The binder covered a mostly helical surface of the target, where tryptophan and aliphatic side chains lie among charged and polar ones. The target was an antitoxin Xre/MbcA/ParS-like toxin-binding domain-containing protein from Marinobacter, possibly just one domain of it, and the binder was a 70-residue minibinder. None of these designs was made or assayed, so all structures and binding outcomes are computed.

Target sequence: MSQAKRWVTGVTDVNEEEVVAELREQVYREVVALWEGDKANADRWLSSPIRALGDRTPISMMETKPELQKIRSLIDKWQRGAVS

Starting binder: SINYAAEILKLYRKYFKKAKKEGSKRKIKEIREALRKYLFPIVSGEKLTEKDQKKLFLKFKKAVKKIAAQ

Predicted structure:
């Protein structure tokens, strides 16, 4: 088991940054999957104000884990029934 | 209530796969444009009633059937 600990000195822990970065990539892929692989439509949605997100753009909400998880939950709501 | 976004995506997958098997770049492009036109309002959070969403679904269905018939 890894014992690697990183000191938090007023900045984000490296493991936390890695987790957020991986989550960001996963959520982007999930947005692309919403549009069935059409990156142009995915990017358009990411850049558009979304009422379910308080009229913020999804791209402005991809910086923190709670924000990313909120986008994921929204997408999952729309994709239920389309995938199975 | 009916998940019209999911229903549009189900039809999109069906017709996109068909157009891809045919090798028709034109049909692929038109089906993607139809998806943008009719799915985007539902997933952008516009103030849409369930009736409005059904209308978008029916318009999408008509559009992809017309494209496939070309």
């Amino acid at each position: 088991m890894s014992q690697a600990k990183r000191w938090v000195t007023g900045v984000t822990d490296v493991n936390e940054e890695e987790v957020v970065a991986e989550l960001r990539e996963q959520v982007y892929r999930e947005v692309v999957a919403l549009w069935e692989g059409d990156k142009a439509n995915a990017d358009r949605w990411l850049s558009s104000p979304i009422r379910a997100l308080g009229d913020r753009t999804p791209i402005s909400m991809m910086e923190t884990k709670p924000e990313l998880q909120k986008i994921r939950s929204l997408i999952d709501k729309w994709q239920r029934g389309a995938v199975s | 209530s009916i998940n019209y976004a999911a229903e549009i995506l189900k039809l999109y997958r069906k017709y996109f796969k068909k157009a891809k098997k045919e090798g028709s770049k034109r049909k692929i492009k038109e089906i993607r444009e139809a998806l943008r036109k009719y799915l985007f309002p539902i997933v952008s959070g516009e103030k849409l009633t369930e009736k409005d969403q059904k209308k978008l679904f029916l318009k999408f269905k008509k559009a992809v059937k017309k494209i496939a018939a070309q």

At the start, the binder's first helix lay against target Leu34, Glu36, Trp78 and Ala82. Its second helix crossed target Trp35, Asn41, Arg44 and Trp45, and the following loop reached target Arg51. Each variant was built on and compared with the baseline, the best design up to that point.

With Ala5→Met/Arg32→Lys, predicted binding was greatly improved. In the first helix, Ala5 had reached only target Trp78, whereas the longer methionine also met Leu34 and Gln79. In the second helix, Lys32 kept contact with target Asp38 and a backbone hydrogen bond to Asn41, but lost arginine's salt bridge. Fuller hydrophobic coverage is a plausible cause, although the pose shifted and neither mutation was tested alone. Both entered the baseline.

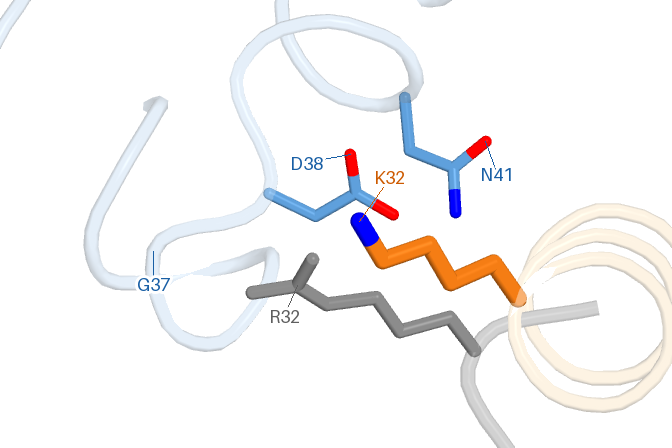
Arg32→Lys beside target Asp38 and Asn41, with the old side chain in gray, the new one in orange and target residues in blue. Throughout, dashed lines are the polar contacts of just the one model drawn; the text follows the consensus of the predictions, so the two can differ.

Arg36→Glu/Phe40→Ser lowered predicted affinity sharply. Binder Arg36 had lain against target Asn41 and the like-charged Arg44, while Phe40 covered Trp35, Trp45, Ser48 and Ile50. The binder adopted a different pose, with its Glu36 hydrogen-bonding to target Thr57 and Ser60 and its Ser40 just grazing Ser47. Losing the aromatic ring may have outweighed any relief of charge repulsion.

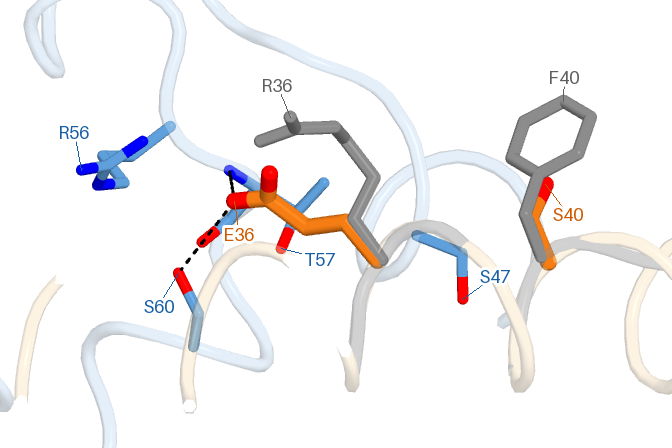
Arg36→Glu/Phe40→Ser near target Ser47, Thr57 and Ser60, with the old binder laid onto the new pose.

Predicted affinity was much lower for Leu35→Glu/Val43→Ala. Binder Glu35 stayed against target Trp35, as leucine had, and added a hydrogen bond to Asn41. Ala43 retained Trp35 but gave up valine's contacts with target Leu34 and Trp78, and the pose shifted. Together the mutations probably left too little nonpolar surface against these hydrophobic residues.

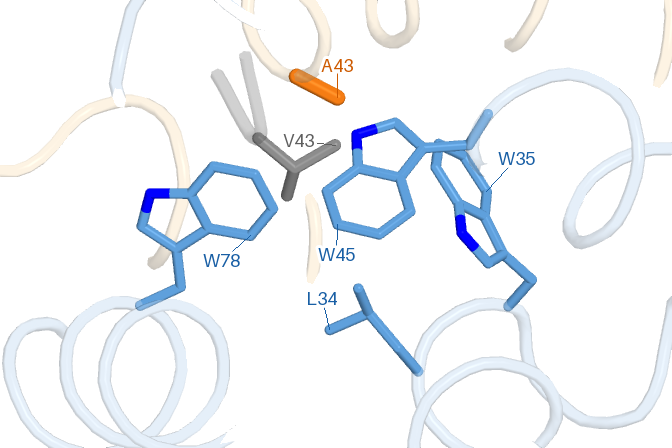
Val43→Ala among target Leu34, Trp35, Trp45 and Trp78.

For Phe40→Tyr/Ile42→Met, predicted binding was severely reduced. The variant could not be placed reliably on the target, so its new contacts were unknown. Binder Ile42 had only brushed target Trp78, while Phe40 occupied a largely nonpolar site that might accommodate a hydroxyl poorly. Either mutation could have been responsible.

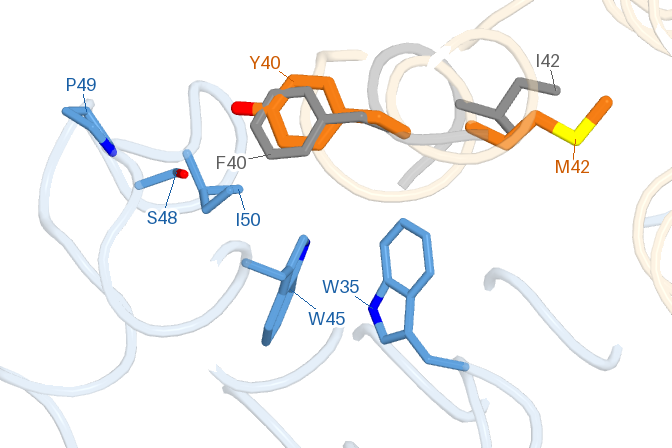
Phe40→Tyr/Ile42→Met, shown with target Trp35, Trp45, Ser48 and Ile50.

Val43→Ile decreased predicted affinity. Isoleucine kept valine's contacts with target Leu34, Trp35 and Trp78 and its backbone hydrogen bond to Trp45, and it also pressed against Trp45. No lost contact explained the result, but the extra carbon may have crowded a site that valine already filled.

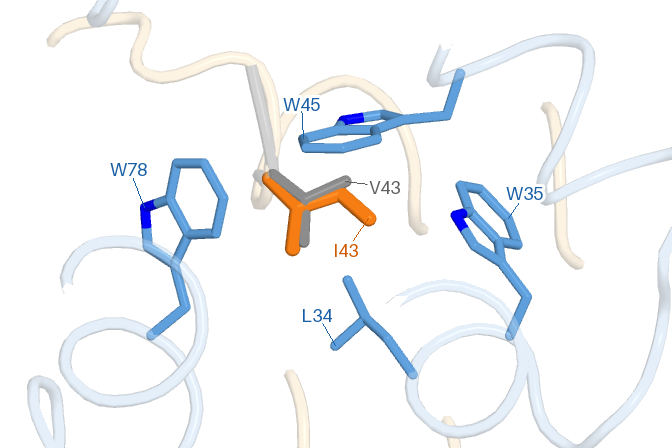
Val43→Ile surrounded by target Leu34, Trp35, Trp45 and Trp78.

Met5→Tyr increased predicted affinity. The ring preserved methionine's contacts with target Leu34 and Trp78, gave up Gln79, and hydrogen-bonded to the backbone of Leu34. Binder Ile42 also settled against target Trp78, and binder Ser44 gained a hydrogen bond to Trp45 and contact with Ile50. Tyrosine probably suited the site by combining a broad nonpolar face with a polar anchor, and it was carried forward.

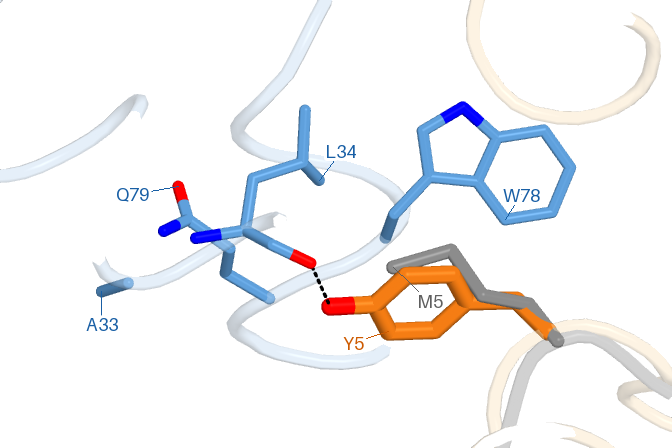
Met5→Tyr next to target Leu34, Trp78 and Gln79.

The Tyr5→Phe/Arg36→Asn variant was inferior by the score. Phenylalanine still touched target Leu34 and Trp78 but lacked the hydroxyl for the backbone hydrogen bond. Binder Asn36 removed the positive charge near target Arg44 and hydrogen-bonded to both Asn41 and Arg44. Those new bonds did not yield a net gain, which could reflect the missing hydroxyl or asparagine's smaller surface.

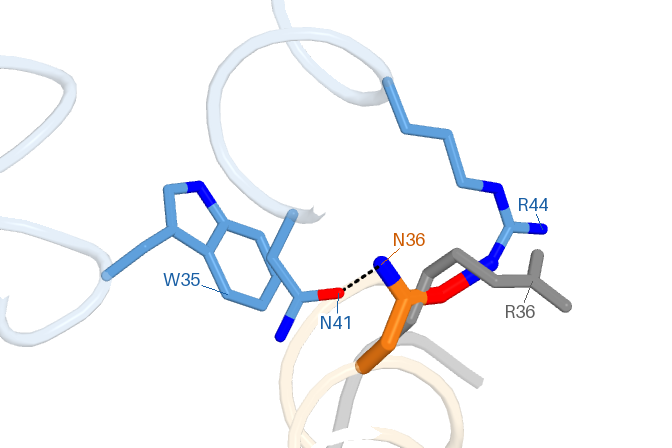
Arg36→Asn facing target Trp35, Asn41 and Arg44.

Leu9→Trp brought a large decrease in predicted affinity. In the first helix, leucine had made only light contact with target Leu34 and Glu36, whereas tryptophan lay against Trp35 and Glu36. Binder Lys32 gained a salt bridge to target Asp38 but lost its close packing there and its backbone hydrogen bond to Asn41. The bulky ring may have disturbed how the helices sat on the target.

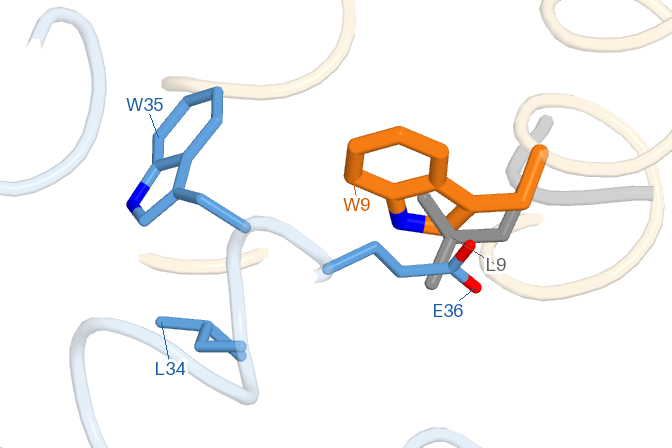
Leu9→Trp near target Leu34, Trp35 and Glu36.

Predicted binding was also strongly reduced by Leu9→Val/Glu46→Val. Binder Glu46, in the loop, had rested against target Ala52, and the variant gave no dependable pose from which to read new contacts. Valine favors helices less than leucine does and would also have removed a charge from the loop, but the two effects could not be separated.

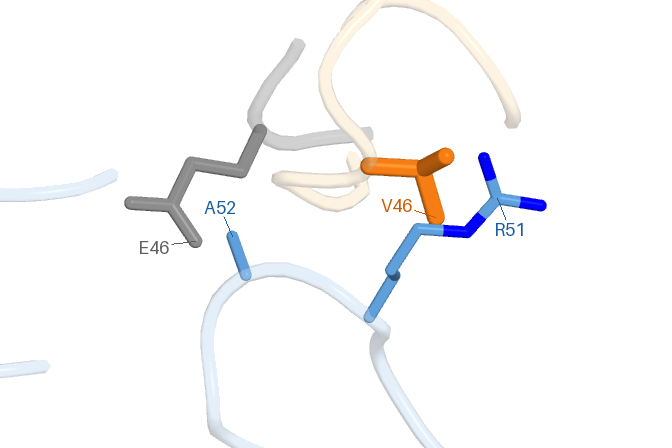
Glu46→Val near target Arg51 and Ala52, with the variant laid onto the earlier design's pose.

With Leu39→Arg, predicted affinity was far lower. Arginine kept leucine's contact with target Trp35 and hydrogen-bonded to the backbone of Leu34, while binder Tyr5 lost its own bond to that backbone. The Ile42 and Ser44 contacts with target Trp78 and Trp45 also suffered. Placing a charge in this hydrophobic area probably cost more than the new bond returned.

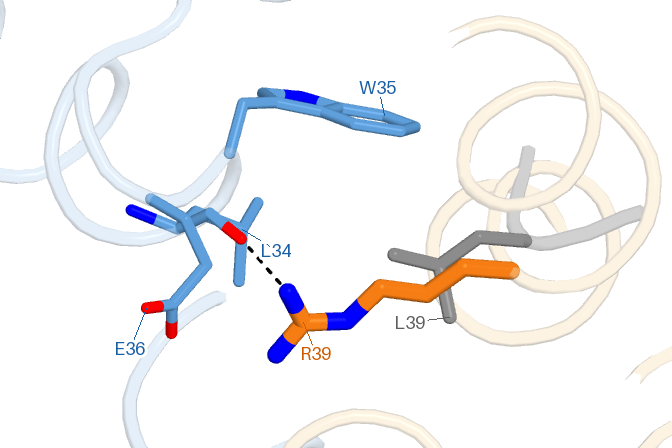
Leu39→Arg alongside target Leu34, Trp35 and Glu36.

Leu35→Tyr reduced predicted binding. The larger side chain extended from target Trp35 to Glu36 and formed a hydrogen bond to the Leu34 backbone. Binder Tyr5 again lost its bond there, and binder Ile42 came away from target Trp78. The two tyrosines may have competed for the same part of the target.

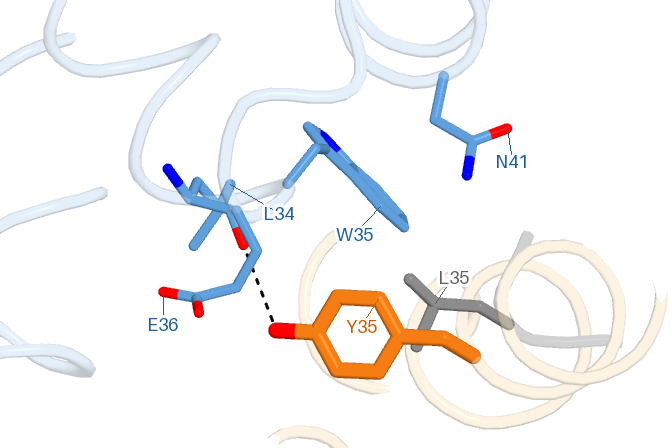
Leu35→Tyr with target Leu34, Trp35, Glu36 and Asn41.

Arg13→Val/Lys32→Gln was markedly inferior by the score. Binder Arg13 had formed a salt bridge with target Glu36, and Lys32 had lain against target Asp38. No binding arrangement was predicted with confidence for the variant. Removing both positive charges probably spoiled the match to this acidic loop, though their separate contributions remained unknown.

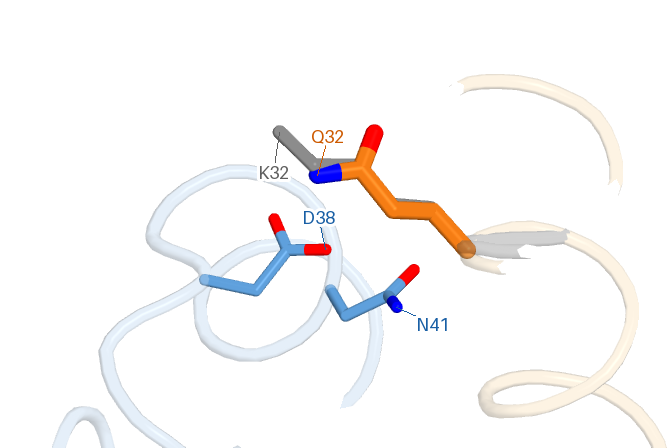
Lys32→Gln near target Asp38 and Asn41, with the variant laid onto the earlier design's pose.

Predicted affinity decreased steeply with Ile42→Leu/Ser44→Val. Binder Ile42 had touched target Trp78, while Ser44 met Ile50 and hydrogen-bonded to Trp45 and the backbones of Arg51 and Ala52. In the shifted pose, both new residues made only backbone hydrogen bonds to Arg51, and binder Tyr5 left target Leu34. The turn out of the second helix may have depended on isoleucine's shape, serine's small polar side chain, or both.

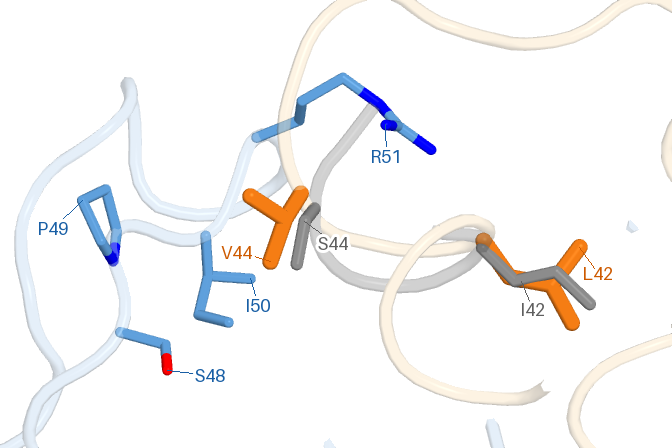
Ile42→Leu/Ser44→Val near target Ile50 and Arg51, with the old binder laid onto the new pose.

Leu9→Glu left predicted binding greatly reduced, and the modelled placement was too uncertain to interpret. Glutamate would have put a negative charge near target Glu36 and the nonpolar Leu34. Leucine's slight contacts hardly explained its sensitivity to larger, smaller and charged replacements, so it may also have supported the binder's own fold.

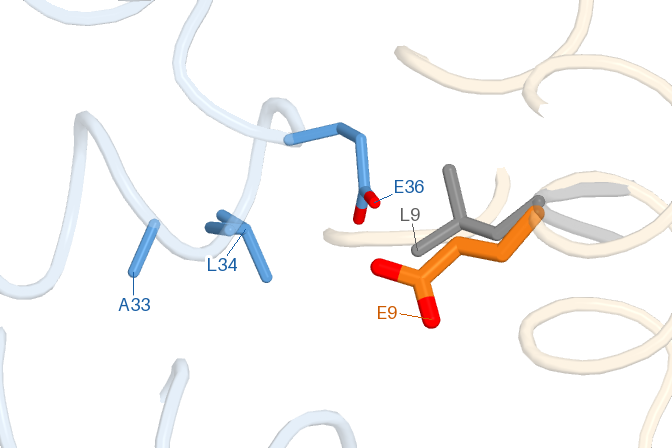
Leu9→Glu near target Leu34 and Glu36, with the variant laid onto the earlier design's pose.

For Leu35→Ile/Arg36→Phe, predicted affinity was higher. Binder Ile35 only skimmed target Trp35 and Asn41, a looser contact with Trp35 than leucine had made. Phe36 kept arginine's contacts with target Asn41 and Arg44 and added Trp35 and Trp45, while binder Phe40 withdrew from Trp35. An uncharged ring could cover the tryptophans without repelling Arg44, although neither mutation was isolated. The pair joined the baseline.

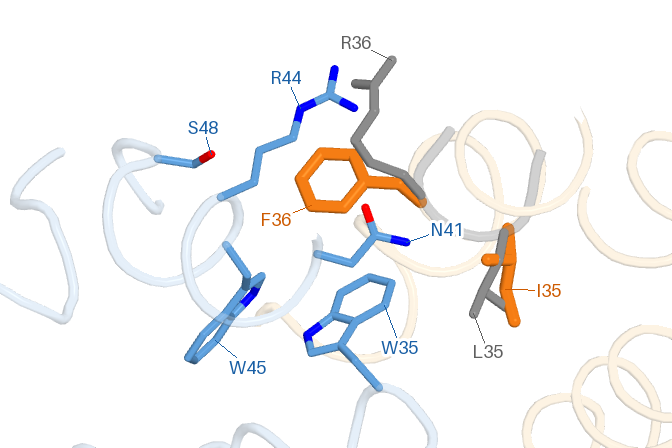
Leu35→Ile/Arg36→Phe against target Trp35, Asn41, Arg44 and Trp45.

Tyr5→Phe/Ile42→Gln cut predicted affinity substantially. Binder Tyr5 and Ile42 had both touched target Trp78, with hydrogen bonds to Leu34 and Trp78 respectively. Neither replacement held a consistent contact, the pose shifted, and binder Ser44 lost target Trp45 and Ile50. Dropping the hydroxyl while making position 42 polar probably loosened this end of the interface.

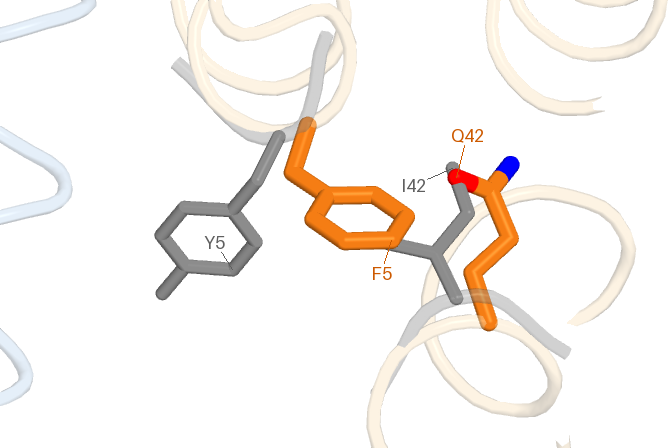
Tyr5→Phe/Ile42→Gln, with the old binder laid onto the new pose and no target residue close enough to draw.

The best design overall differed from the start by Ala5→Tyr/Arg32→Lys/Leu35→Ile/Arg36→Phe. Its predicted binding was much improved over the starting binder's, and its interface was modelled with confidence.

Final binder: SINYYAEILKLYRKYFKKAKKEGSKRKIKEIKEAIFKYLFPIVSGEKLTEKDQKKLFLKFKKAVKKIAAQ

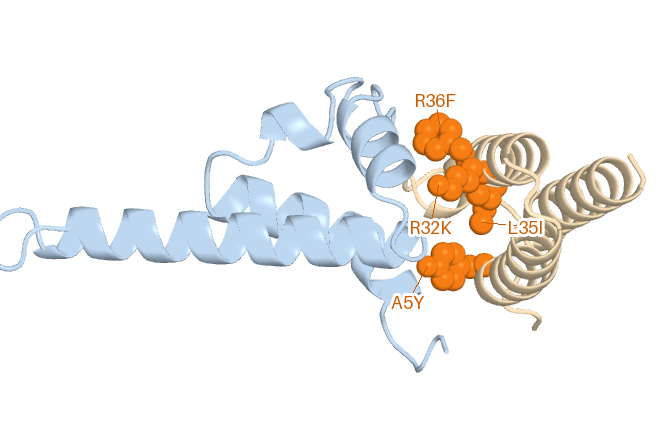
The whole final complex, with the target in pale blue, the binder in pale orange and the side chains that differ from the start as orange spheres.

The predictions favored closely fitted nonpolar side chains over target Leu34, Trp35, Trp45 and Trp78. On the binder, this meant tyrosine at position 5, with its hydrogen bond to the target backbone, leucine at 9 and 39, and valine at 43, each supported by single mutations. Evidence from paired changes also favored phenylalanine at 36 and 40, an aliphatic residue at 35, isoleucine at 42 and serine at 44. Positive side chains at 13 and 32 complemented target Glu36 and Asp38. The predictions argued against charge at binder positions 9 and 39 and against extra bulk at 9, 35 and 43. New hydrogen bonds were a poor trade when they displaced the one made by Tyr5 or came with a loss of hydrophobic contact.